# Substitutions in a minibinder against a Paenibacillus transcriptional repressor

The target is the C-terminal region of a transcriptional repressor from Paenibacillus.

Target sequence: MYQTEQVLGAQEPLLSRLDSMEALRTWRDAIVQLQIERQYKGGCPIGSFASELADMEPAARTELAAGLMQWELAIRKGLRAMNERGELRAEADPDNLAMALLTALQEGLLLTQCHKETSPLEAVMDAVLADIRSFRSAASR

Starting binder sequence: SSDSDSDSDAALARIFNSAFALGLDMARRRSDDDDDDDDDDDDIYLEVAAFFDAMYALADALRIARRRGITSPDDIEELALSLARERVRRR

Predicted structure:
């Protein structure tokens, strides 16, 4: 079937290539498309289990959030790479922008699930992407 | 810092990464064969789908473990990987 140790130790999540506005937009579009193809089922996994998680111990809720940490790390790494290449002005805070984008994603997925439409997800994601874009340096615009 | 419960956090992060890597590897092997009807080679879409599948598989594994009284991280991992494989196969 597969070798567990090689799978665990050999592969890096490929979402770490979110290092341009184009890649971030493509990532945003992929998420929106996935919601459409799956008919808005599931939404954000953490949001889908929010009521069930209310009775869980805090450690269990933190453990479920571990998946979202992987996306936060990927977004932060990409924004830092853009910053290191001089594509973002020095005022940009990649860590804060990454948290904002992940938060918008989580809430947008929840609202998309609730409303059965992707417009909430698109609105909040596009707002944060516009904010990131506003930090682009004049040389890279 | 006194809030480093790294054993539990590391175990769940490892389980998630295993499920994600498994699903992504399965999807990429089909794409690399170049005999399926995919319209484009969109790595980001495959990653997003595998990421969601791993998150749902882990959430389902934790829900089932809670209902059945399963507390072993190894048993939860086995369940999560089985669920992740099943979700990828259905896609």
């Amino acid at each position: 079937m597969y070798q567990t140790e090689q799978v665990l130790g050999a592969q890096e999540p490929l979402l770490s290539r979110l290092d341009s506005m184009e890649a971030l937009r493509t990532w945003r579009d992929a998420i929106v498309q996935l919601q459409i193809e799956r008919q808005y089922k599931g939404g954000c996994p953490i949001g889908s289990f929010a009521s069930e998680l209310a009775d869980m111990e805090p450690a269990a809720r933190t453990e479920l959030a571990a998946g979202l940490m992987q996306w936060e790390l990927a977004i932060r790494k990409g924004l830092r790479a853009m910053n290191e290449r001089g594509e973002l002005r020095a005022e940009a805070d990649p860590d804060n922008l990454a948290m904002a984008l992940l938060t918008a994603l989580q809430e947008g997925l929840l609202l998309t699930q609730c409303h059965k439409e992707t417009s909430p997800l698109e609105a909040v994601m596009d707002a944060v992407l516009a904010d990131i874009r506003s930090f682009r340096s004049a040389a890279s615009r | 810092s006194s809030d480093s419960d790294s054993d539990s956090d590391a175990a769940l992060a490892r389980i998630f990464n295993s499920a994600f890597a498994l699903g992504l590897d399965m999807a990429r092997r089909r794409s690399d064969d170049d005999d399926d009807d995919d319209d484009d080679d969109d790595d980001i879409y495959l990653e997003v789908a595998a990421f969601f599948d791993a998150m749902y598989a882990l959430a389902d594994a934790l829900r089932i473990a809670r209902r059945r009284g399963i507390t072993s991280p190894d048993d939860i991992e086995e369940l999560a990987l089985s669920l992740a494989r099943e979700r990828v196969r259905r896609r």

All structures and binding outcomes described here come from computation rather than experiment.

## Trial 1: R14L, F16L, R85K

The R14L/F16L/R85K variant is expected to bind on par with its parent, the starting design, which is retained. Binder Phe16, on helix 1, lies against target Gly67 and Gln70, whereas the smaller Leu16 only grazes target Leu68. The new Leu14 makes a marginal contact, and position 85 has no stable contact in either form. Binder Leu12 and Phe52 find new contacts in a shifted pose, which may offset the loss.

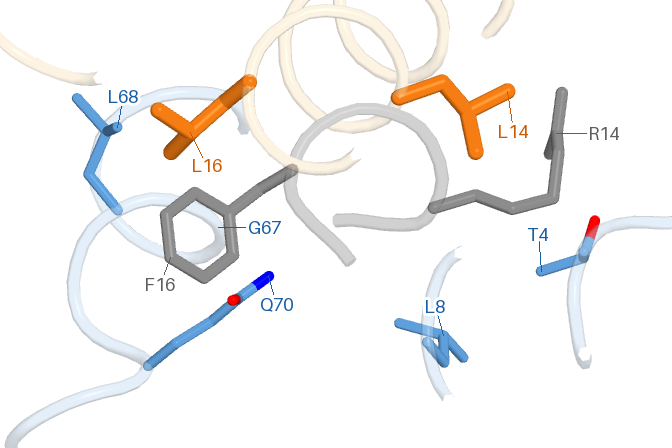
F16L and R14L near target Leu8, Gly67, Leu68 and Gln70, with old side chains in gray, new ones in orange and target residues in blue. Only one of the repeated predictions is pictured each time, with dashes for its possible hydrogen bonds; some don't hold up in repeat predictions, and the text doesn't count them.

## Trial 2: F16S, F51Y, R66W

With F16S, F51Y and R66W in place, the binder is predicted to underperform the parent. Binder Phe51, on helix 2, covers target Gly67, Gln70 and Trp71. Tyr51 hydrogen-bonds to Trp71 but leaves the other two, and the small Ser16 scarcely reaches them. Uncovering this patch plausibly costs more than binder Trp66 gains against target Asp55 and Met56. Binder Glu47 also loses its salt bridge to target Arg17.

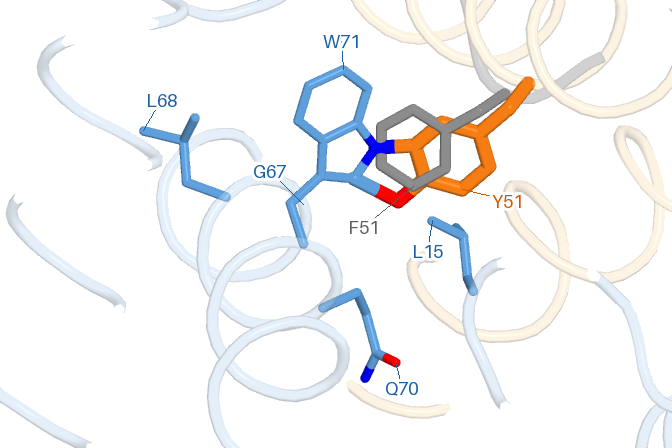
F51Y beside target Gly67, Gln70 and Trp71.

## Trial 3: D25E, F51I, R85Q

Under D25E, F51I and R85Q, interaction with the target is expected to be disfavoured. Binder positions 25 and 85 make no lasting contact before or after, so position 51 is the likeliest cause. The shorter, β-branched Ile51 touches target Leu15 and Trp71 but gives up Gly67 and Gln70. The pose shifts, and the salt bridge from binder Glu47 is again lost.

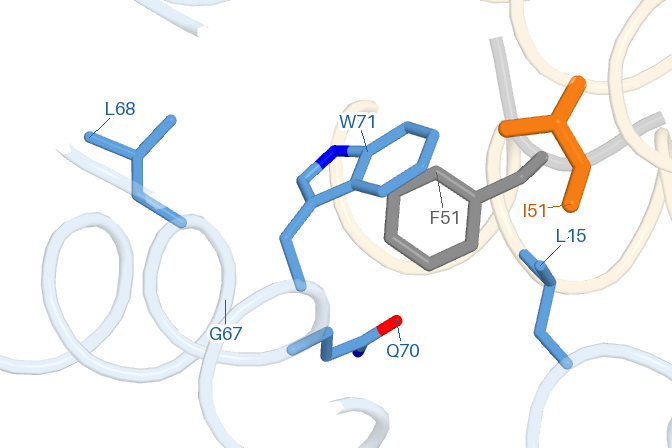
F51I beside target Leu15, Gly67, Gln70 and Trp71.

## Trial 4: A13V, V48T, F51M

For the A13V/V48T/F51M variant, the modelled interface binds better, and this design becomes the parent. Binder Met51 keeps all three contacts of the phenylalanine and adds target Leu15, suggesting that a long, flexible side chain suits the site. Binder Thr48 stays on target Ala30 and Ile31 while exchanging Trp71 for Leu34. Position 13 remains at the fringe of target Ala66. The pose adjusts, and the gain cannot be assigned to any one substitution.

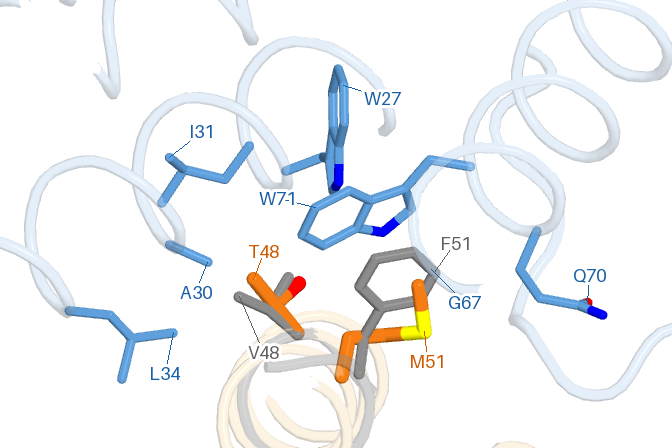
V48T and F51M among target Ala30, Ile31, Leu34, Gly67, Gln70 and Trp71.

## Trial 5: S6E

The predicted verdict on S6E is neutral, and the parent is kept. Neither serine nor glutamate at this position, near the start of binder helix 1, engages the target consistently. Binder Leu12 moves from target Thr62 to Glu63 and binder Asp9 loses a hydrogen bond to Thr62, with no evident net effect.

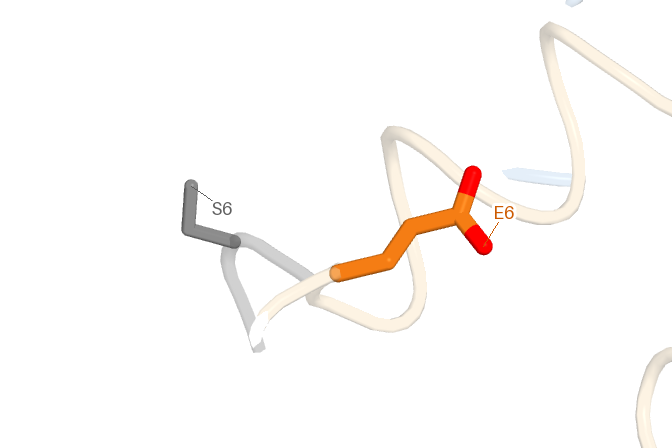
S6E, with the old binder laid onto the new pose and no target residue close enough to draw.

## Trial 6: M51P

The M51P variant is expected to bind far more weakly than the parent. Binder Pro51 retains only target Trp71, losing Leu15, Gly67 and Gln70. Proline also lacks the backbone NH needed for helical hydrogen bonding, so it may distort helix 2 as well as strip away packing. The pose shifts, and helix 1 loses its contacts with target Thr62 and Ala66.

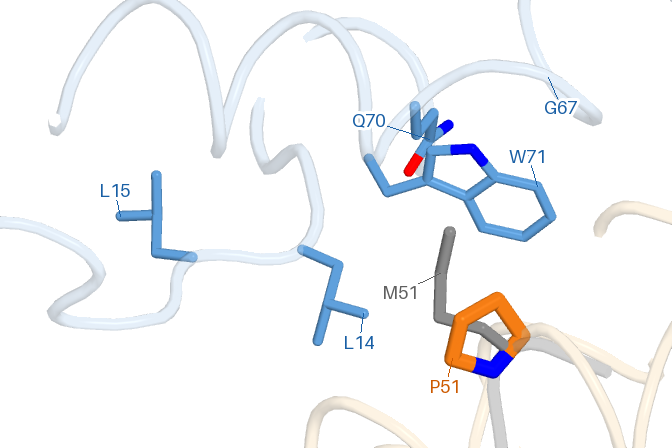
M51P beside target Leu15, Gly67, Gln70 and Trp71.

## Trial 7: E47H

With E47H in place, the binder is predicted to fall short of the parent. In the parent, binder Glu47 rests on target Leu15 and Ser16 and hydrogen-bonds to both the backbone and side chain of Ser16. His47 instead contacts target Pro13 in a shifted pose. The rigid ring probably cannot reproduce the hydrogen bonds that glutamate makes to this target loop.

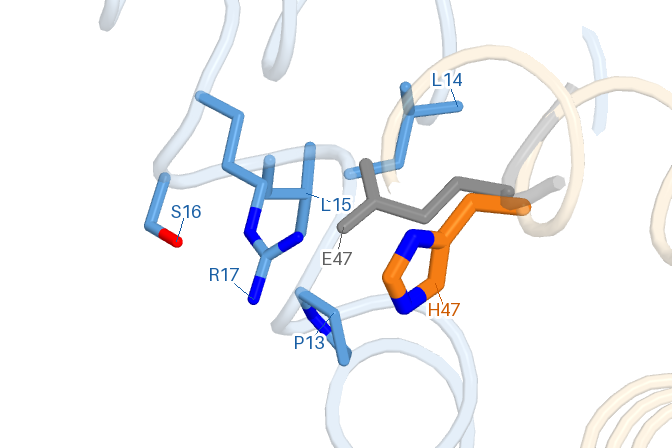
E47H beside the target loop from Pro13 to Arg17.

## Trial 8: L12I

Under L12I, interaction with the target is expected to be favoured, and the substitution is carried forward. Binder Leu12 contacts only target Thr62, whereas Ile12 also reaches Ala59 and Glu63. The two side chains are isomers, so the benefit likely comes from a better fit of shape. Binder Asp9 also gains a hydrogen bond to target Thr4, and binder Ile44 a contact with target Leu18.

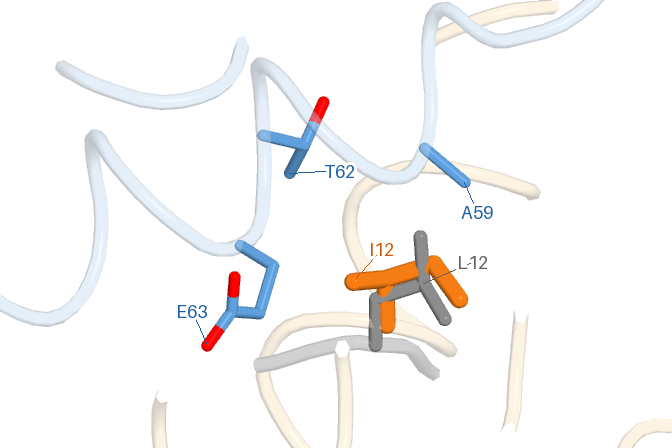
L12I against target Ala59, Thr62 and Glu63.

## Trial 9: E47Q, T48Y, A54R, Y56Q

For the E47Q/T48Y/A54R/Y56Q variant, the interface is predicted to bind far worse. The complex cannot be modelled reliably, so the new contacts are unknown. In the parent, binder Thr48 fits against target Ala30, Ile31 and Leu34, where a tyrosine may be too bulky. The other substitutions alter binder residues facing target Ser16, Glu63 and Arg38, and any of them could contribute.

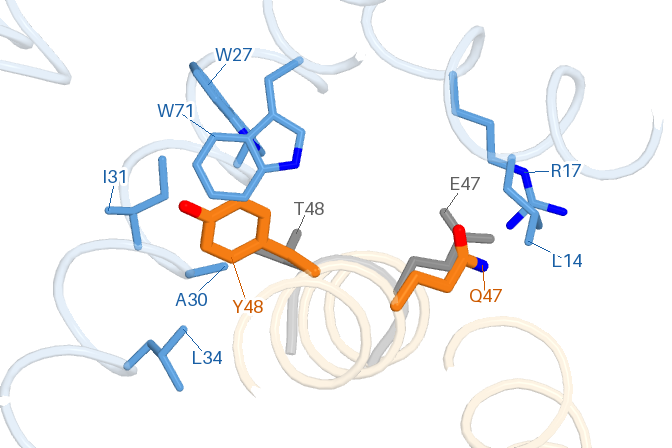
T48Y and E47Q near target Leu14, Arg17, Ala30, Ile31 and Leu34.

## Trial 10: F20L, E47Q, Y56D, S82E

The predicted verdict on F20L, E47Q, Y56D and S82E is a gain, and all four pass into the new parent. Binder Tyr56 lies against target Arg38 and Pro45, while Asp56 forms a salt bridge with Arg38 and contacts Lys41, a sensible charge match for this basic patch. Binder Gln47 preserves the hydrogen bonds to target Ser16, so E47Q alone is unlikely to explain the previous trial.

Binder Leu20 keeps target Leu14 and trades Leu15 for Gln70, while position 82 stays out of contact. As the pose shifts, binder Asn17 gains a hydrogen bond to target Gln70. The individual contributions are not separated.

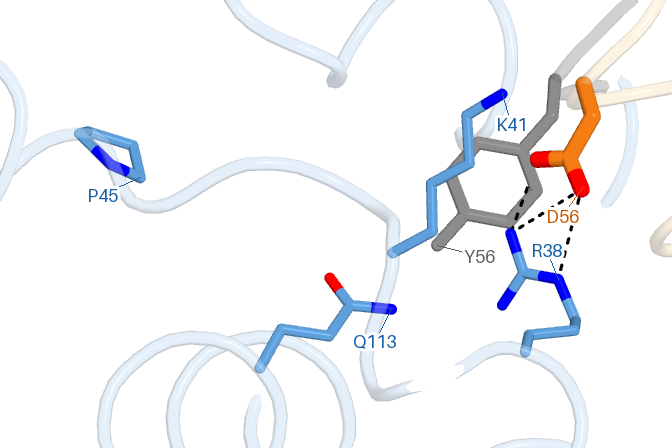
Y56D beside target Arg38, Lys41 and Pro45.

## Trial 11: F52H

The F52H variant is predicted to show weaker binding than the parent. Binder Phe52 fills a largely hydrophobic pocket formed by target Ile31, Leu34, Arg38, Trp71 and Leu109. Of these, the more polar His52 keeps only Arg38, turning toward target Gly42, Gly43 and the backbone of Lys41. Its hydrogen bond to that backbone apparently does not repay the vacated pocket. Neighbouring binder Met55 also loses much of its packing.

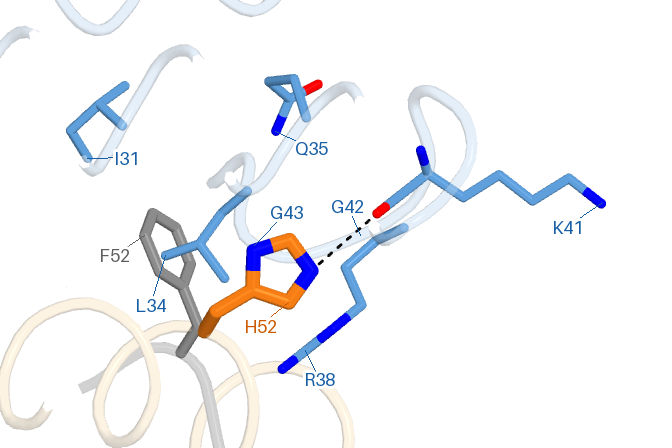
F52H among target Ile31, Leu34, Arg38, Lys41, Gly42 and Gly43.

## Trial 12: N17G, F52L, R91A

With N17G, F52L and R91A in place, the binder is predicted to trail the parent by a wide margin. Binder Leu52 still touches target Leu34 and Trp71 but loses Ile31, Arg38 and Leu109, suggesting that hydrophobicity alone is insufficient there. Binder Gly17 gives up the hydrogen bonds from Asn17 to target Gln11 and Gln70, and may loosen helix 1. Binder Arg91 has only slight contacts to lose, so the other two changes probably dominate.

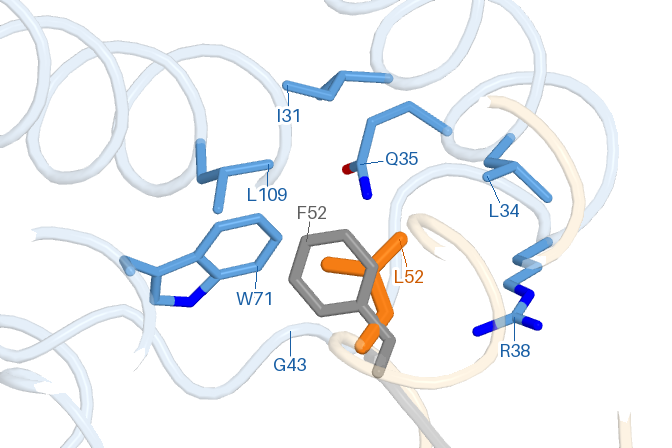
F52L among target Ile31, Leu34, Arg38, Trp71 and Leu109.

## Trial 13: L24E, R67E, R87F

Under L24E, R67E and R87F, interaction with the target is expected to be strongly disfavoured. Binder Glu24 contacts target Leu14 just as Leu24 does, but places a charge against a nonpolar side chain. The pose shifts, and binder Gln47 loses its hydrogen bonds to target Ser16. Position 67 has no stable contact, and R87F removes a possible repulsion with target Lys41. The contacts only partly explain a loss this large.

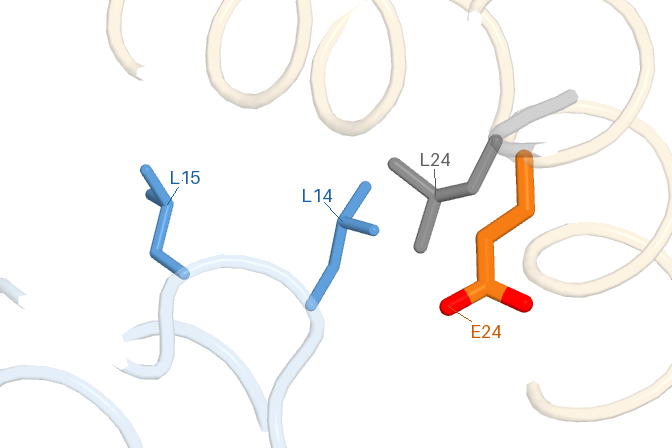
L24E beside target Leu14 and Leu15.

## Trial 14: Q47M, M55A, A59Q

For the Q47M/M55A/A59Q variant, the modelled interface binds much worse. Binder Met47 touches target Leu14 but cannot supply the side-chain hydrogen bonds to Ser16. Binder Met55 spans target Glu63, Leu64, Gly67 and Trp71, whereas Ala55 meets only Pro45. Binder position 59 moves from target Glu63 to Phe49. Losing a polar anchor and a broad packing contact together plausibly lets the binder slide.

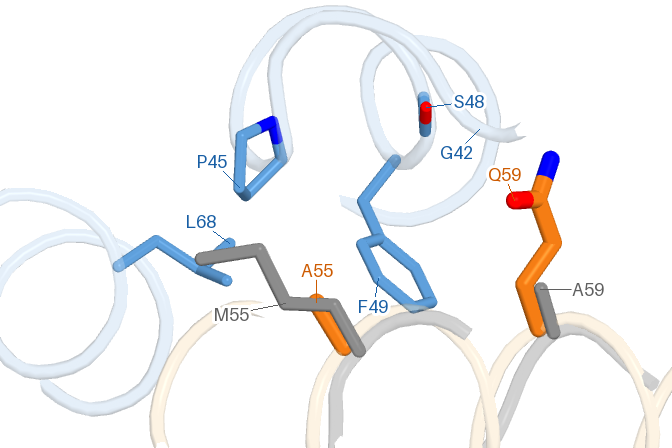
M55A and A59Q near target Pro45, Phe49 and Leu68, with the old binder laid onto the new pose.

## Trial 15: F52Y, M55L, D56G, L58F

The predicted verdict on F52Y, M55L, D56G and L58F is a large loss. The binder adopts a different pose, in which Tyr52 hydrogen-bonds to target Gln35 but leaves Ile31, Trp71 and Leu109. Binder Leu55 contacts only target Pro45, Gly56 forfeits the salt bridge to target Arg38, and Phe58 loses the contact with target Glu63. With so much of helix 2 altered, no single cause stands out.

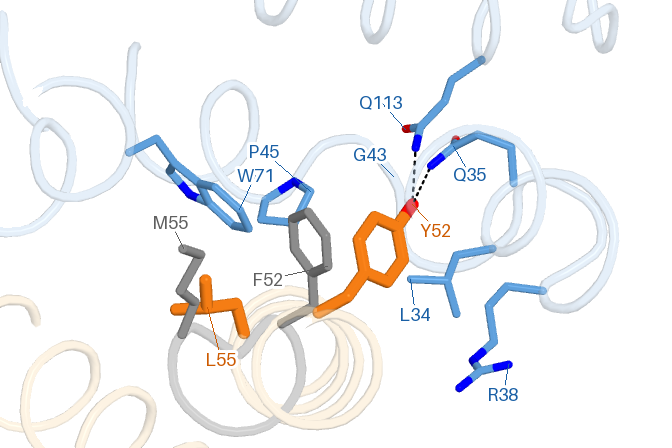
F52Y and M55L among target Leu34, Gln35, Arg38, Pro45 and Trp71.

## Trial 16: I44R, Y45V, T48R, D56Q

The I44R/Y45V/T48R/D56Q variant is expected to bind far more weakly than the parent, and no reliable pose emerges. In the parent, binder Ile44 sits against target Leu18, Ala23, Thr26 and Trp27, and Thr48 occupies the adjoining nonpolar surface. Long, charged arginines probably suit neither site. Valine also cannot make the hydrogen bond from binder Tyr45 to target Glu37, and Gln56 lacks the charge that pairs with target Arg38.

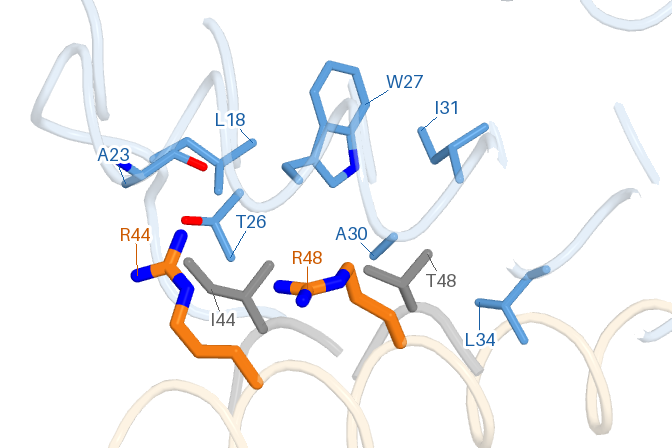
T48R and I44R near target Leu18, Trp27, Ala30, Ile31 and Leu34, with the variant laid onto the earlier design's pose.

## Trial 17: D5S, L20Y, T48V, D60E

With D5S, L20Y, T48V and D60E in place, the binder is predicted to fall far below the parent. Binder Val48 contacts the same target residues as Thr48, and position 5 remains uninvolved. Binder Tyr20 gains a hydrogen bond to the backbone of target Leu14 but leaves Gln70, while Glu60 loses the salt bridge that Asp60 makes with target Lys41. These two changes may drive the accompanying pose shift, which costs binder Leu24 and Met55 some packing.

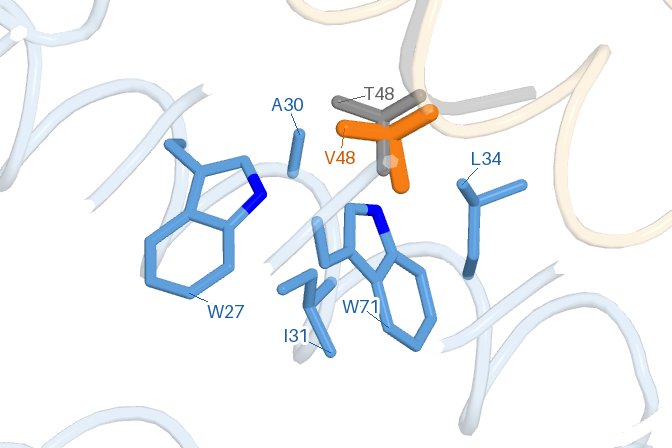
T48V beside target Ala30, Ile31 and Leu34.

## The final design and what the target wants

The best design overall comes from trial 10 and carries L12I, A13V, F20L, E47Q, V48T, F51M, Y56D and S82E. It is predicted to bind far better than the starting design, with a confidently modelled interface.

Final binder sequence: SSDSDSDSDAAIVRIFNSALALGLDMARRRSDDDDDDDDDDDDIYLQTAAMFDAMDALADALRIARRRGITSPDDIEELALELARERVRRR

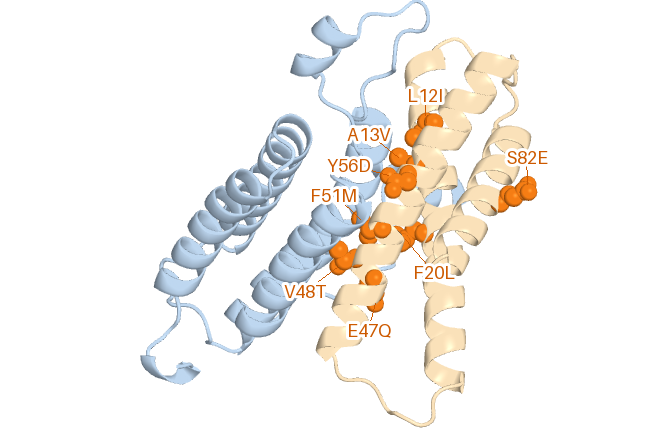
The final complex, with the target in pale blue, the binder in pale orange and side chains that differ from the start as orange spheres.

The predictions favour an interface carried by a largely nonpolar face of binder helix 2. Position 52 prefers phenylalanine, in the pocket lined by target Ile31, Leu34, Trp71 and Leu109. Methionines at 51 and 55 supply long, flexible side chains around target Gly67 and Trp71. Ile44, Tyr45 and a small residue at 48 cover the target helix bearing Trp27, Ala30 and Leu34. On binder helix 1, isoleucine is favoured over leucine at 12, while Phe16, Leu20 and Leu24 extend the packing.

Polar contacts border this core. Glutamine or glutamate at binder position 47 hydrogen-bonds to target Ser16, and binder Asn17 to target Gln11 and Gln70. Binder Asp56 and Asp60 pair with target Arg38 and Lys41.

The clearest predicted penalties, each from a single substitution, are for proline at binder position 51 and histidine at 47 or 52. Combined substitutions also argue, less directly, against bulky residues at 48, charges at 24 or 44, shorter side chains at 55, and leucine or tyrosine at 52. In these models, a new hydrogen bond seldom makes up for lost packing in the core.